User: The target is the SMODS and SLOG-associating 2TM effector domain-containing protein from Cyanobacteriota.

Target sequence: MNDNSTVSETQLNTLRSQIASSLEKAQAQKNALKRKNARYITTNIILSALAALLAGMAGTIGNAQNWKVTCLFAAVCSAGVTVTTKLQTAEQLTEASECVGQLKALKVETVTPTYDLGQVSGKYQQILSEFSAIDI

Starting minibinder: QLFYIKTTLETDKFPFEEIVNNPLSLPLVKTYAKAILKAVEGVEENMEEELEDPELSEEEKEIVEEILEIAEEFKKMAKLIQ

Model: Every structure and change in binding described here is predicted rather than measured.

User: The first round puts tyrosine in place of the binder's Leu2. What happens?

Model: Leu2, in the first helix, only grazes target Ser78 and Thr82. Predicted affinity holds level, so leucine stays. Tyrosine finds no lasting partner, suggesting a peripheral position, though binder Thr8 now meets target Cys71.

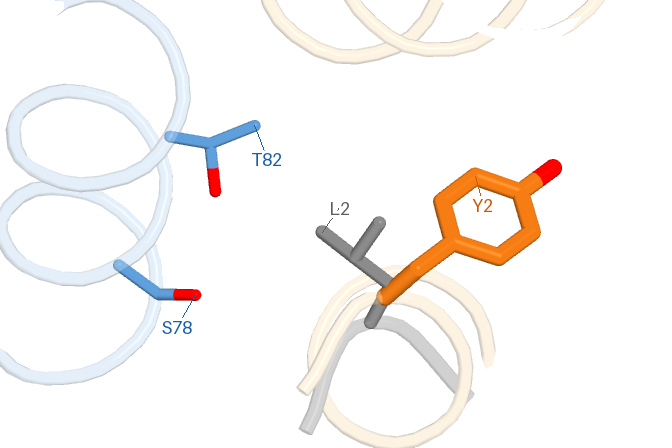
Tyrosine (orange) in place of binder Leu2 (gray), with target Ser78 and Thr82 (blue). Only one of the repeated predictions is pictured each time, with dashes for its possible hydrogen bonds; a bond that most other predictions lack is treated as absent in the text.

User: What about aspartate in place of Glu18?

Model: Glu18, in the binder's second helix, brushes target Gln65. The substitution is expected to help and is carried forward. Aspartate makes no steady contact, so the benefit may be indirect: binder Leu9 gains target Cys71, and binder Phe14 trades target Leu72 for Trp67 and a backbone hydrogen bond to Lys68. Binder Pro15 leaves that lysine.

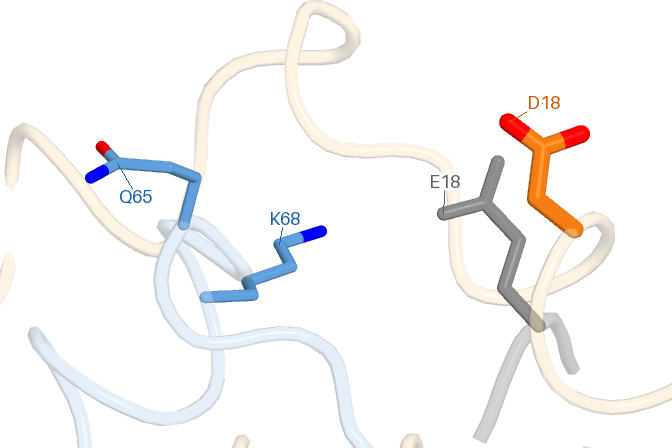
Aspartate in place of binder Glu18, with target Gln65 and Lys68.

User: And serine in place of Leu26?

Model: This binder loop residue has no regular partner on the target. Predicted affinity rises, and Ser26 joins Asp18 in the best design so far. Serine also stays off the target, while binder Ile81 reaches target Met57 and binder Phe14 loses its backbone hydrogen bond. A small polar residue may suit the loop better.

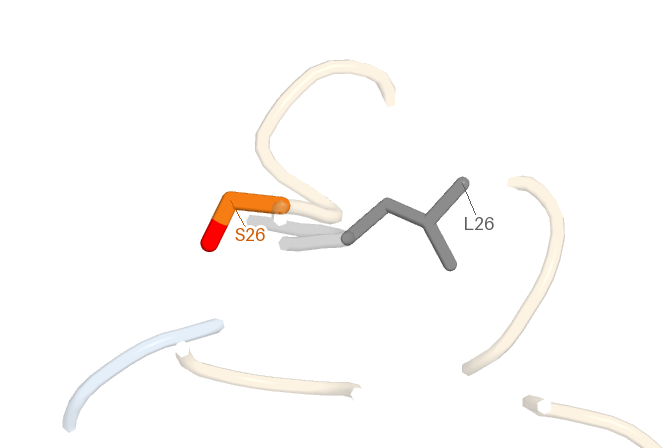
Serine in place of binder Leu26, with the old binder overlaid on the new pose and no target residue near enough to draw.

User: Next come alanine in place of Ile36 and serine in place of Ile63.

Model: Ile36, in the binder's third helix, rests against target Leu50, Leu53 and Met57, while Ile63, in its fourth, meets target Thr82, Lys86 and Leu87. Predicted affinity falls sharply, so both isoleucines stay. The binder shifts, with alanine just reaching target Ala49 and serine target Arg39. Losing hydrophobic bulk probably unseats the helices, though the two effects cannot be separated.

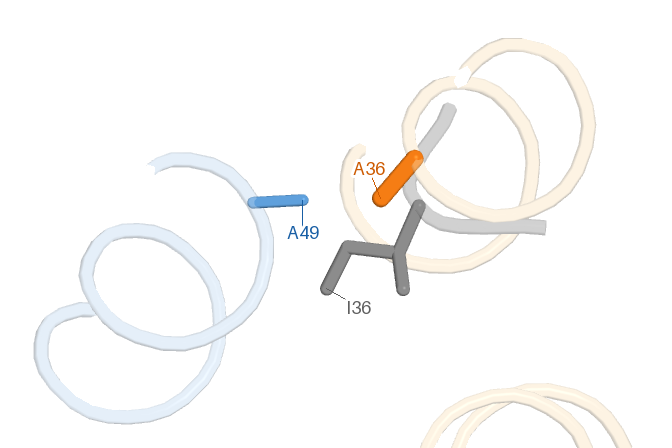
Alanine in place of binder Ile36, with target Ala49 and the old binder overlaid on the new pose.

User: How do histidine in place of Leu2 and tryptophan in place of Glu50 fare?

Model: Binder Leu2 has no stable contact here. Glu50, in the third helix, forms salt bridges with target Lys36 and Arg39 and a hydrogen bond with Tyr40. Expected affinity is about the same, and neither is kept. Histidine remains free, while tryptophan lies against target Arg39, Tyr40, Thr43 and Leu87. Its broad surface may compensate for the lost charge pairs.

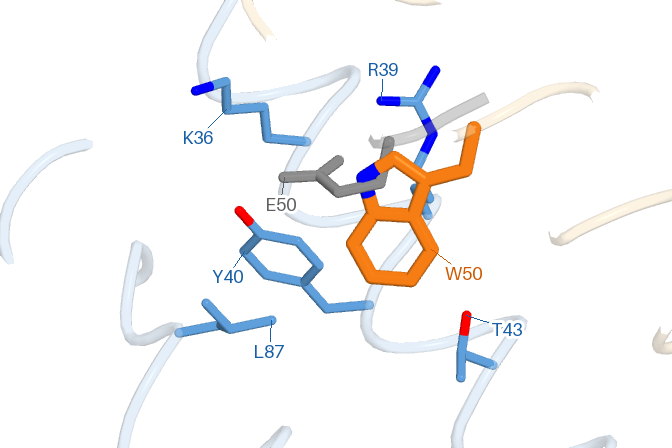
Tryptophan in place of binder Glu50, with target Lys36, Arg39, Tyr40, Thr43 and Leu87.

User: What of asparagine in place of Phe14 with leucine in place of Phe16?

Model: Binder Phe14, in a loop, touches target Trp67, and Phe16, in the second helix, touches target Lys68 and Leu72. The pair underperforms in silico and is dropped. Asparagine holds no contact, and leucine retains only Leu72. Reduced aromatic packing is a plausible cause, but this round isolates neither substitution.

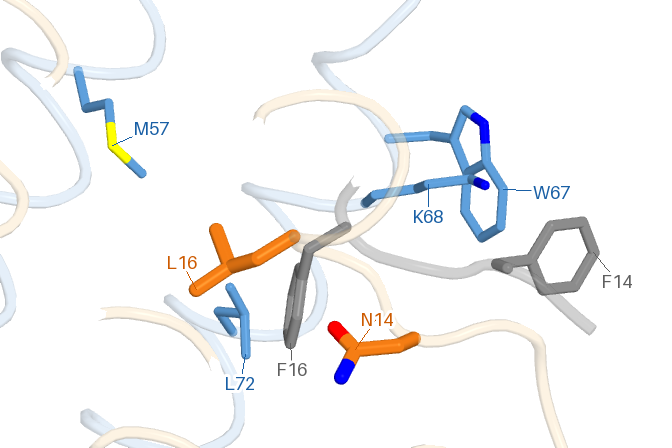
Asparagine and leucine in place of binder Phe14 and Phe16, with target Met57, Trp67, Lys68 and Leu72.

User: And phenylalanine in place of Leu9?

Model: Leu9, in the binder's first helix, sits against target Cys71 and Leu72 and makes a backbone hydrogen bond to Lys68. The substitution is expected to hurt, so leucine remains. The ring keeps target Leu72 and adds Ala75 but gives up Cys71 and the hydrogen bond, apparently a poor exchange in this design.

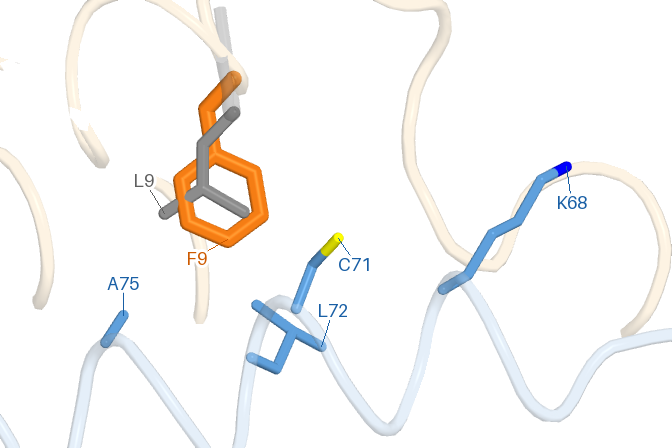
Phenylalanine in place of binder Leu9, with target Lys68, Cys71, Leu72 and Ala75.

User: What does tyrosine in place of Ile5 do?

Model: Ile5, on the same binder helix, contacts target Ala75. Predicted affinity falls, and isoleucine is retained. Tyrosine spreads across target Ala74, Ala75 and Ser78, yet touching more need not mean fitting better. These small residues may let the helices approach too closely for a bulky ring.

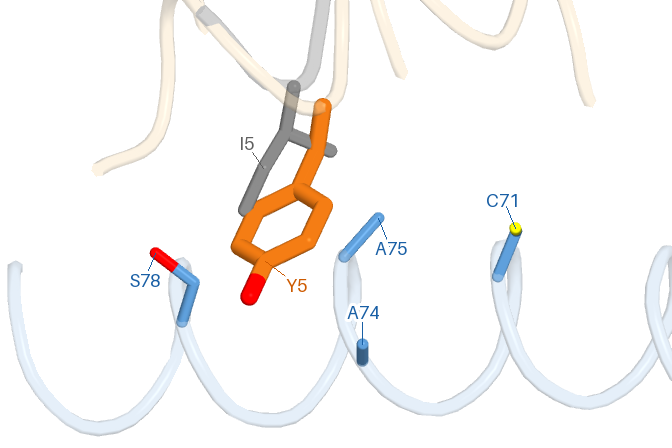
Tyrosine in place of binder Ile5, with target Cys71, Ala74, Ala75 and Ser78.

User: The next round has leucine in place of Glu73.

Model: Glu73, in the binder's fourth helix, skims target Leu72. Leucine is expected to reduce affinity and is set aside. It gains no steady partner, and binder Val29, Ile70 and Ile81 lose target Ile61, Ala75 and Met57, respectively. Removing the charge may subtly alter how the helices sit.

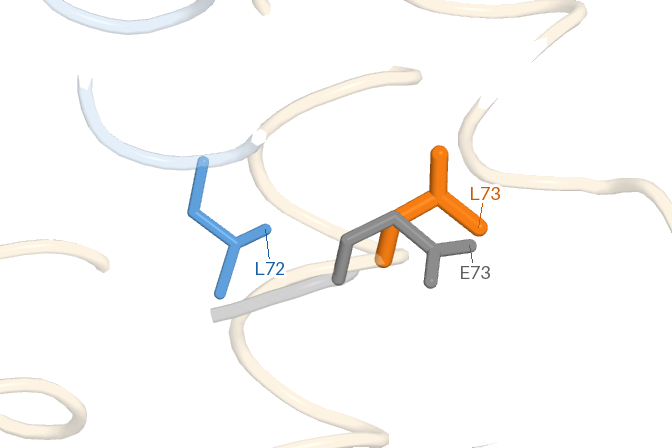
Leucine in place of binder Glu73, with target Leu72.

User: How about methionine in place of Ile19?

Model: Ile19, in the binder's second helix, leans on target Val69. The variant performs comparably in silico and is not adopted. Methionine reaches target Ile61 instead, probably swapping one hydrophobic contact for an equivalent one.

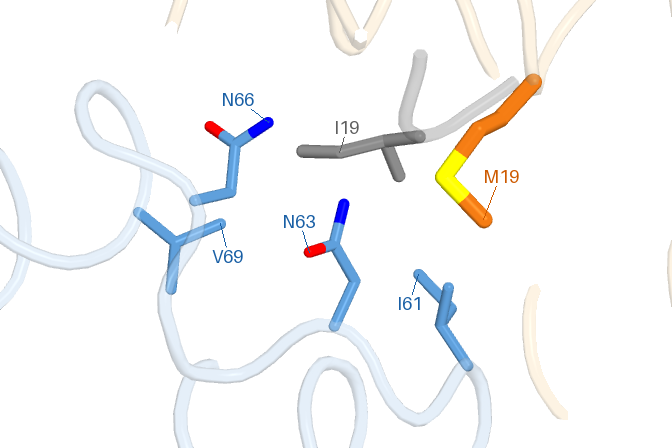
Methionine in place of binder Ile19, with target Ile61, Asn63, Asn66 and Val69.

User: And asparagine in place of Leu2 with tyrosine in place of Glu50?

Model: Binder Leu2 lacks a steady partner, while Glu50 engages target Lys36, Arg39 and Tyr40. This pair is expected to hurt greatly and is discarded. Asparagine grazes target Thr82. Tyrosine lies along target Lys36 and Arg39 and hydrogen bonds to the Lys36 backbone. The salt bridges vanish, as do contacts elsewhere with target Leu54, Ile61 and Ala75. Since the tryptophan variant tolerates losing those bridges, charge alone is an unlikely explanation, and either substitution could contribute.

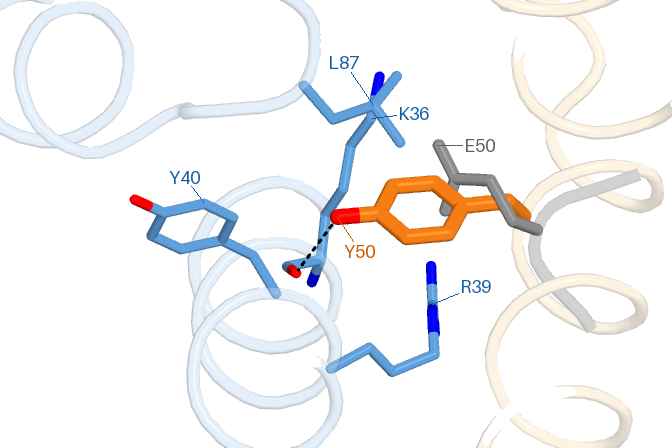
Tyrosine in place of binder Glu50, with target Lys36, Arg39, Tyr40 and Leu87.

User: What follows from methionine in place of Phe74 and lysine in place of Met77?

Model: Both lie in the binder's fourth helix. Phe74 covers target Leu50, Leu54, Leu72 and Val76, and Met77 covers target Leu54, Met57 and Leu72. Predicted affinity falls, leaving the best design so far unchanged. The binder moves, with Met74 touching only target Leu50 and Lys77 holding nothing. A charge facing this hydrophobic patch could be costly, though the pair alone cannot establish that.

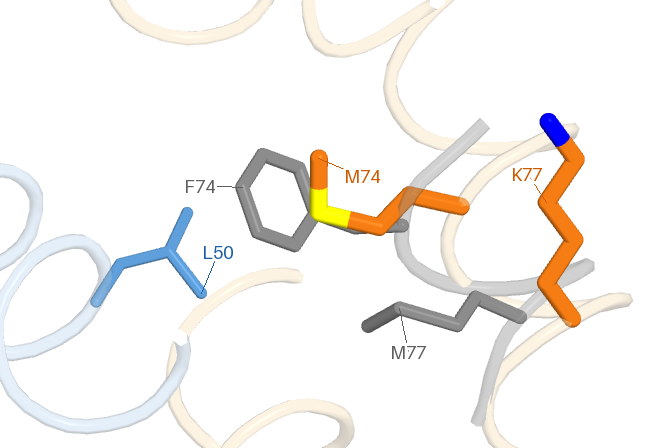
Methionine and lysine in place of binder Phe74 and Met77, with target Leu50 and the old binder overlaid on the new pose.

User: Now take methionine in place of Phe74 with glutamate in place of Asp18.

Model: Binder Phe74 covers that same patch, and Asp18 lightly touches target Asn66. The combination outperforms the best design so far in silico, and both substitutions are carried forward. Glu18 has no lasting contact. Met74 keeps target Leu50, Leu72 and Val76, while binder Ile36 picks up target Leu54. Flexible methionine may let its neighbors settle, although its effect is not isolated. The result also makes Lys77 the likelier problem in the previous round.

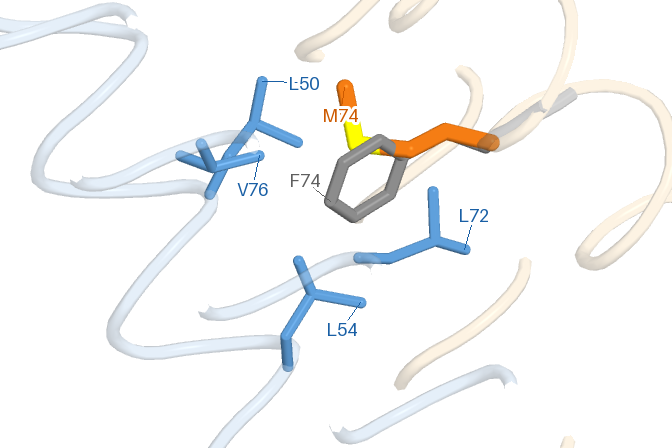
Methionine in place of binder Phe74, with target Leu50, Leu54, Leu72 and Val76.

User: What about valine in place of Ile19?

Model: Binder Ile19 now only brushes target Gln65 and Asn66. Predicted affinity hardly moves, so isoleucine stays. Valine meets target Ile61, as methionine does at this position, suggesting room for several hydrophobic shapes.

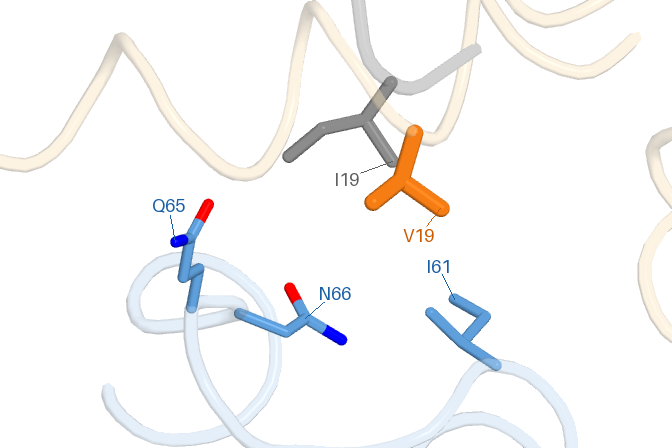
Valine in place of binder Ile19, with target Ile61, Gln65 and Asn66.

User: And tyrosine in place of Leu9?

Model: Binder Leu9 contacts target Cys71 and Leu72. The substitution is expected to be neutral and is not kept. Tyrosine touches target Leu72 and Ala75, just as phenylalanine does. The exchange may cost less here because Leu9 no longer has a backbone hydrogen bond to lose.

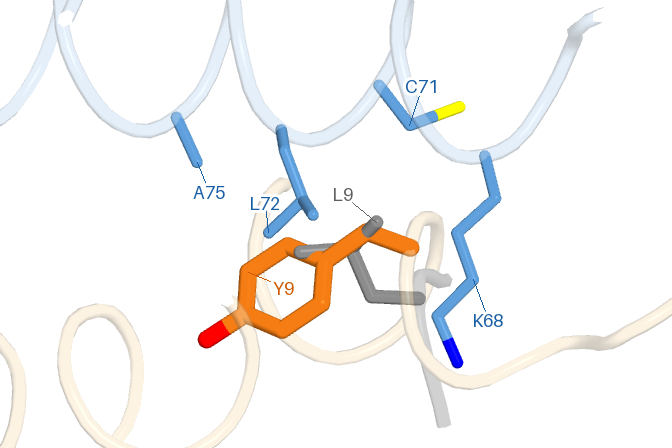
Tyrosine in place of binder Leu9, with target Lys68, Cys71, Leu72 and Ala75.

User: How does serine in place of Glu50 fare?

Model: Binder Glu50 still pairs with target Lys36 and Arg39 and hydrogen bonds to Tyr40. Computed affinity is essentially unchanged, and glutamate remains. Serine hydrogen bonds to target Arg39 and Tyr40, and binder Met47 also meets Tyr40. These contacts seem to stand in for the salt bridges.

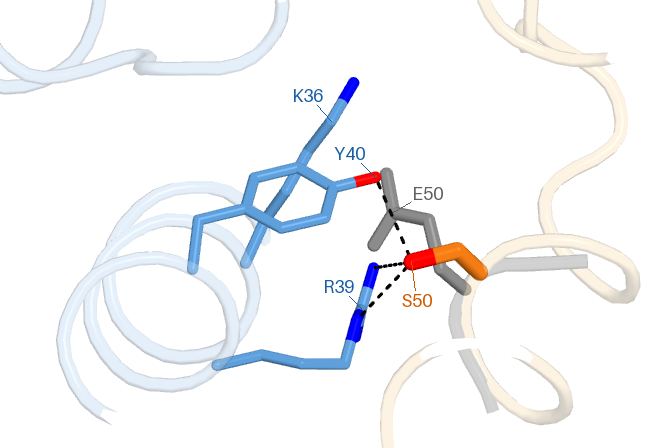
Serine in place of binder Glu50, with target Lys36, Arg39 and Tyr40.

User: Next are alanine in place of Phe14 and aspartate in place of Glu49.

Model: Binder Phe14 rests on target Trp67, and Glu49, in the third helix, forms a salt bridge with target Arg39. The pair roughly ties in silico and is not adopted. Aspartate touches Arg39 without the bridge. Alanine loses Trp67, but binder Pro15 takes it up, perhaps compensating. The earlier loss with Asn14 and Leu16 may therefore reflect binder position 16, or asparagine specifically.

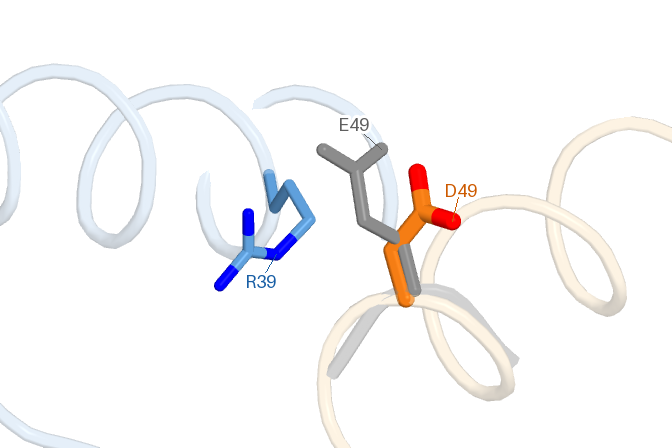
Aspartate in place of binder Glu49, with target Arg39.

User: What of glutamine in place of Glu49 and lysine in place of Glu60?

Model: Binder Glu49 pairs with target Arg39, and Glu60, in the fourth helix, lies against target Leu87. Predicted affinity stays level, so neither is kept. Glutamine hydrogen bonds to Arg39 and lysine still touches Leu87, though binder Glu59 loses its salt bridge with target Lys86. Neither replaced charge appears essential.

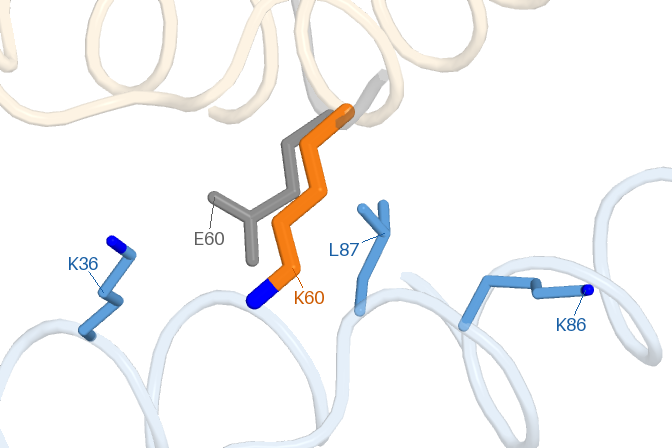
Lysine in place of binder Glu60, with target Lys36, Lys86 and Leu87.

User: And tyrosine in place of Asp12?

Model: Asp12, in a binder loop, just reaches target Trp67 and Lys68. The substitution is expected to reduce affinity and is dropped. The binder repositions, with tyrosine hydrogen bonding to the backbone of target Leu47 and contacting Leu47, Leu50, Ala51, Leu54 and Ala74. Binder Phe16, Val29 and Val43 each lose a partner, so the ring may favor a competing, poorer arrangement.

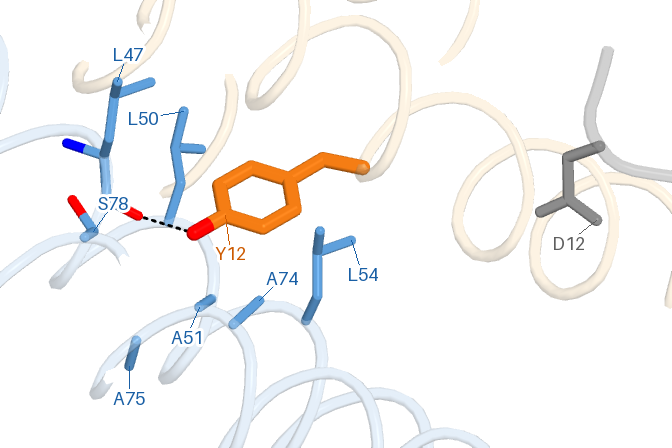
Tyrosine in place of binder Asp12, with target Leu47, Leu50, Ala51, Leu54 and Ala74 and the old binder overlaid on the new pose.

User: Which design is best overall?

Model: It has serine in place of Leu26 and methionine in place of Phe74, with binder position 18 back at glutamate. It far outperforms the starting design in silico, and its interface is predicted with confidence.

Final sequence: QLFYIKTTLETDKFPFEEIVNNPLSSPLVKTYAKAILKAVEGVEENMEEELEDPELSEEEKEIVEEILEIAEEMKKMAKLIQ

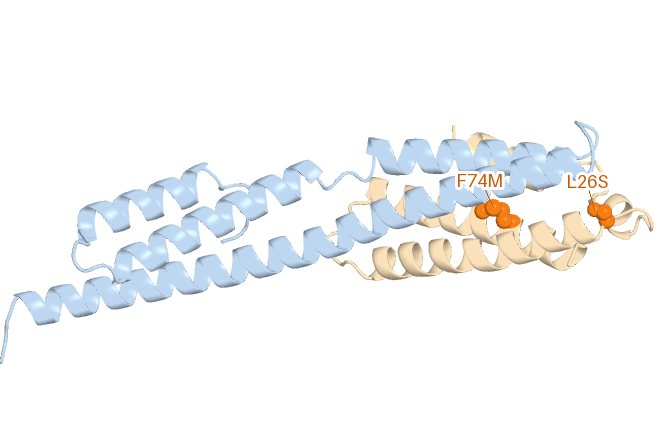
The final complex, with the target pale blue, the binder pale orange and binder Ser26 and Met74 as orange spheres.

User: What does this target want from a binder?

Model: The predictions favor a hydrophobic face fitted to the target's helices. Binder Val29, Tyr32, Ile36, Met74, Met77 and Ile81 cover the patch around target Leu50, Leu53, Leu54, Met57 and Leu72, while binder Ile63 holds target Thr82, Lys86 and Leu87. Aliphatic side chains suit binder positions 5 and 9, where the rings tried bring no gain. Phe16 appears worth keeping, as do serine at loop position 26 and Glu73, which forms a salt bridge with target Lys68 in the final model.

The polar edge is more forgiving: binder positions 49 and 50 can trade salt bridges for hydrogen bonds to target Arg39. The predictions argue against shrinking binder Ile36 and Ile63 together, combining Asn2 with Tyr50, placing tyrosine at loop position 12, and probably introducing a charge at position 77.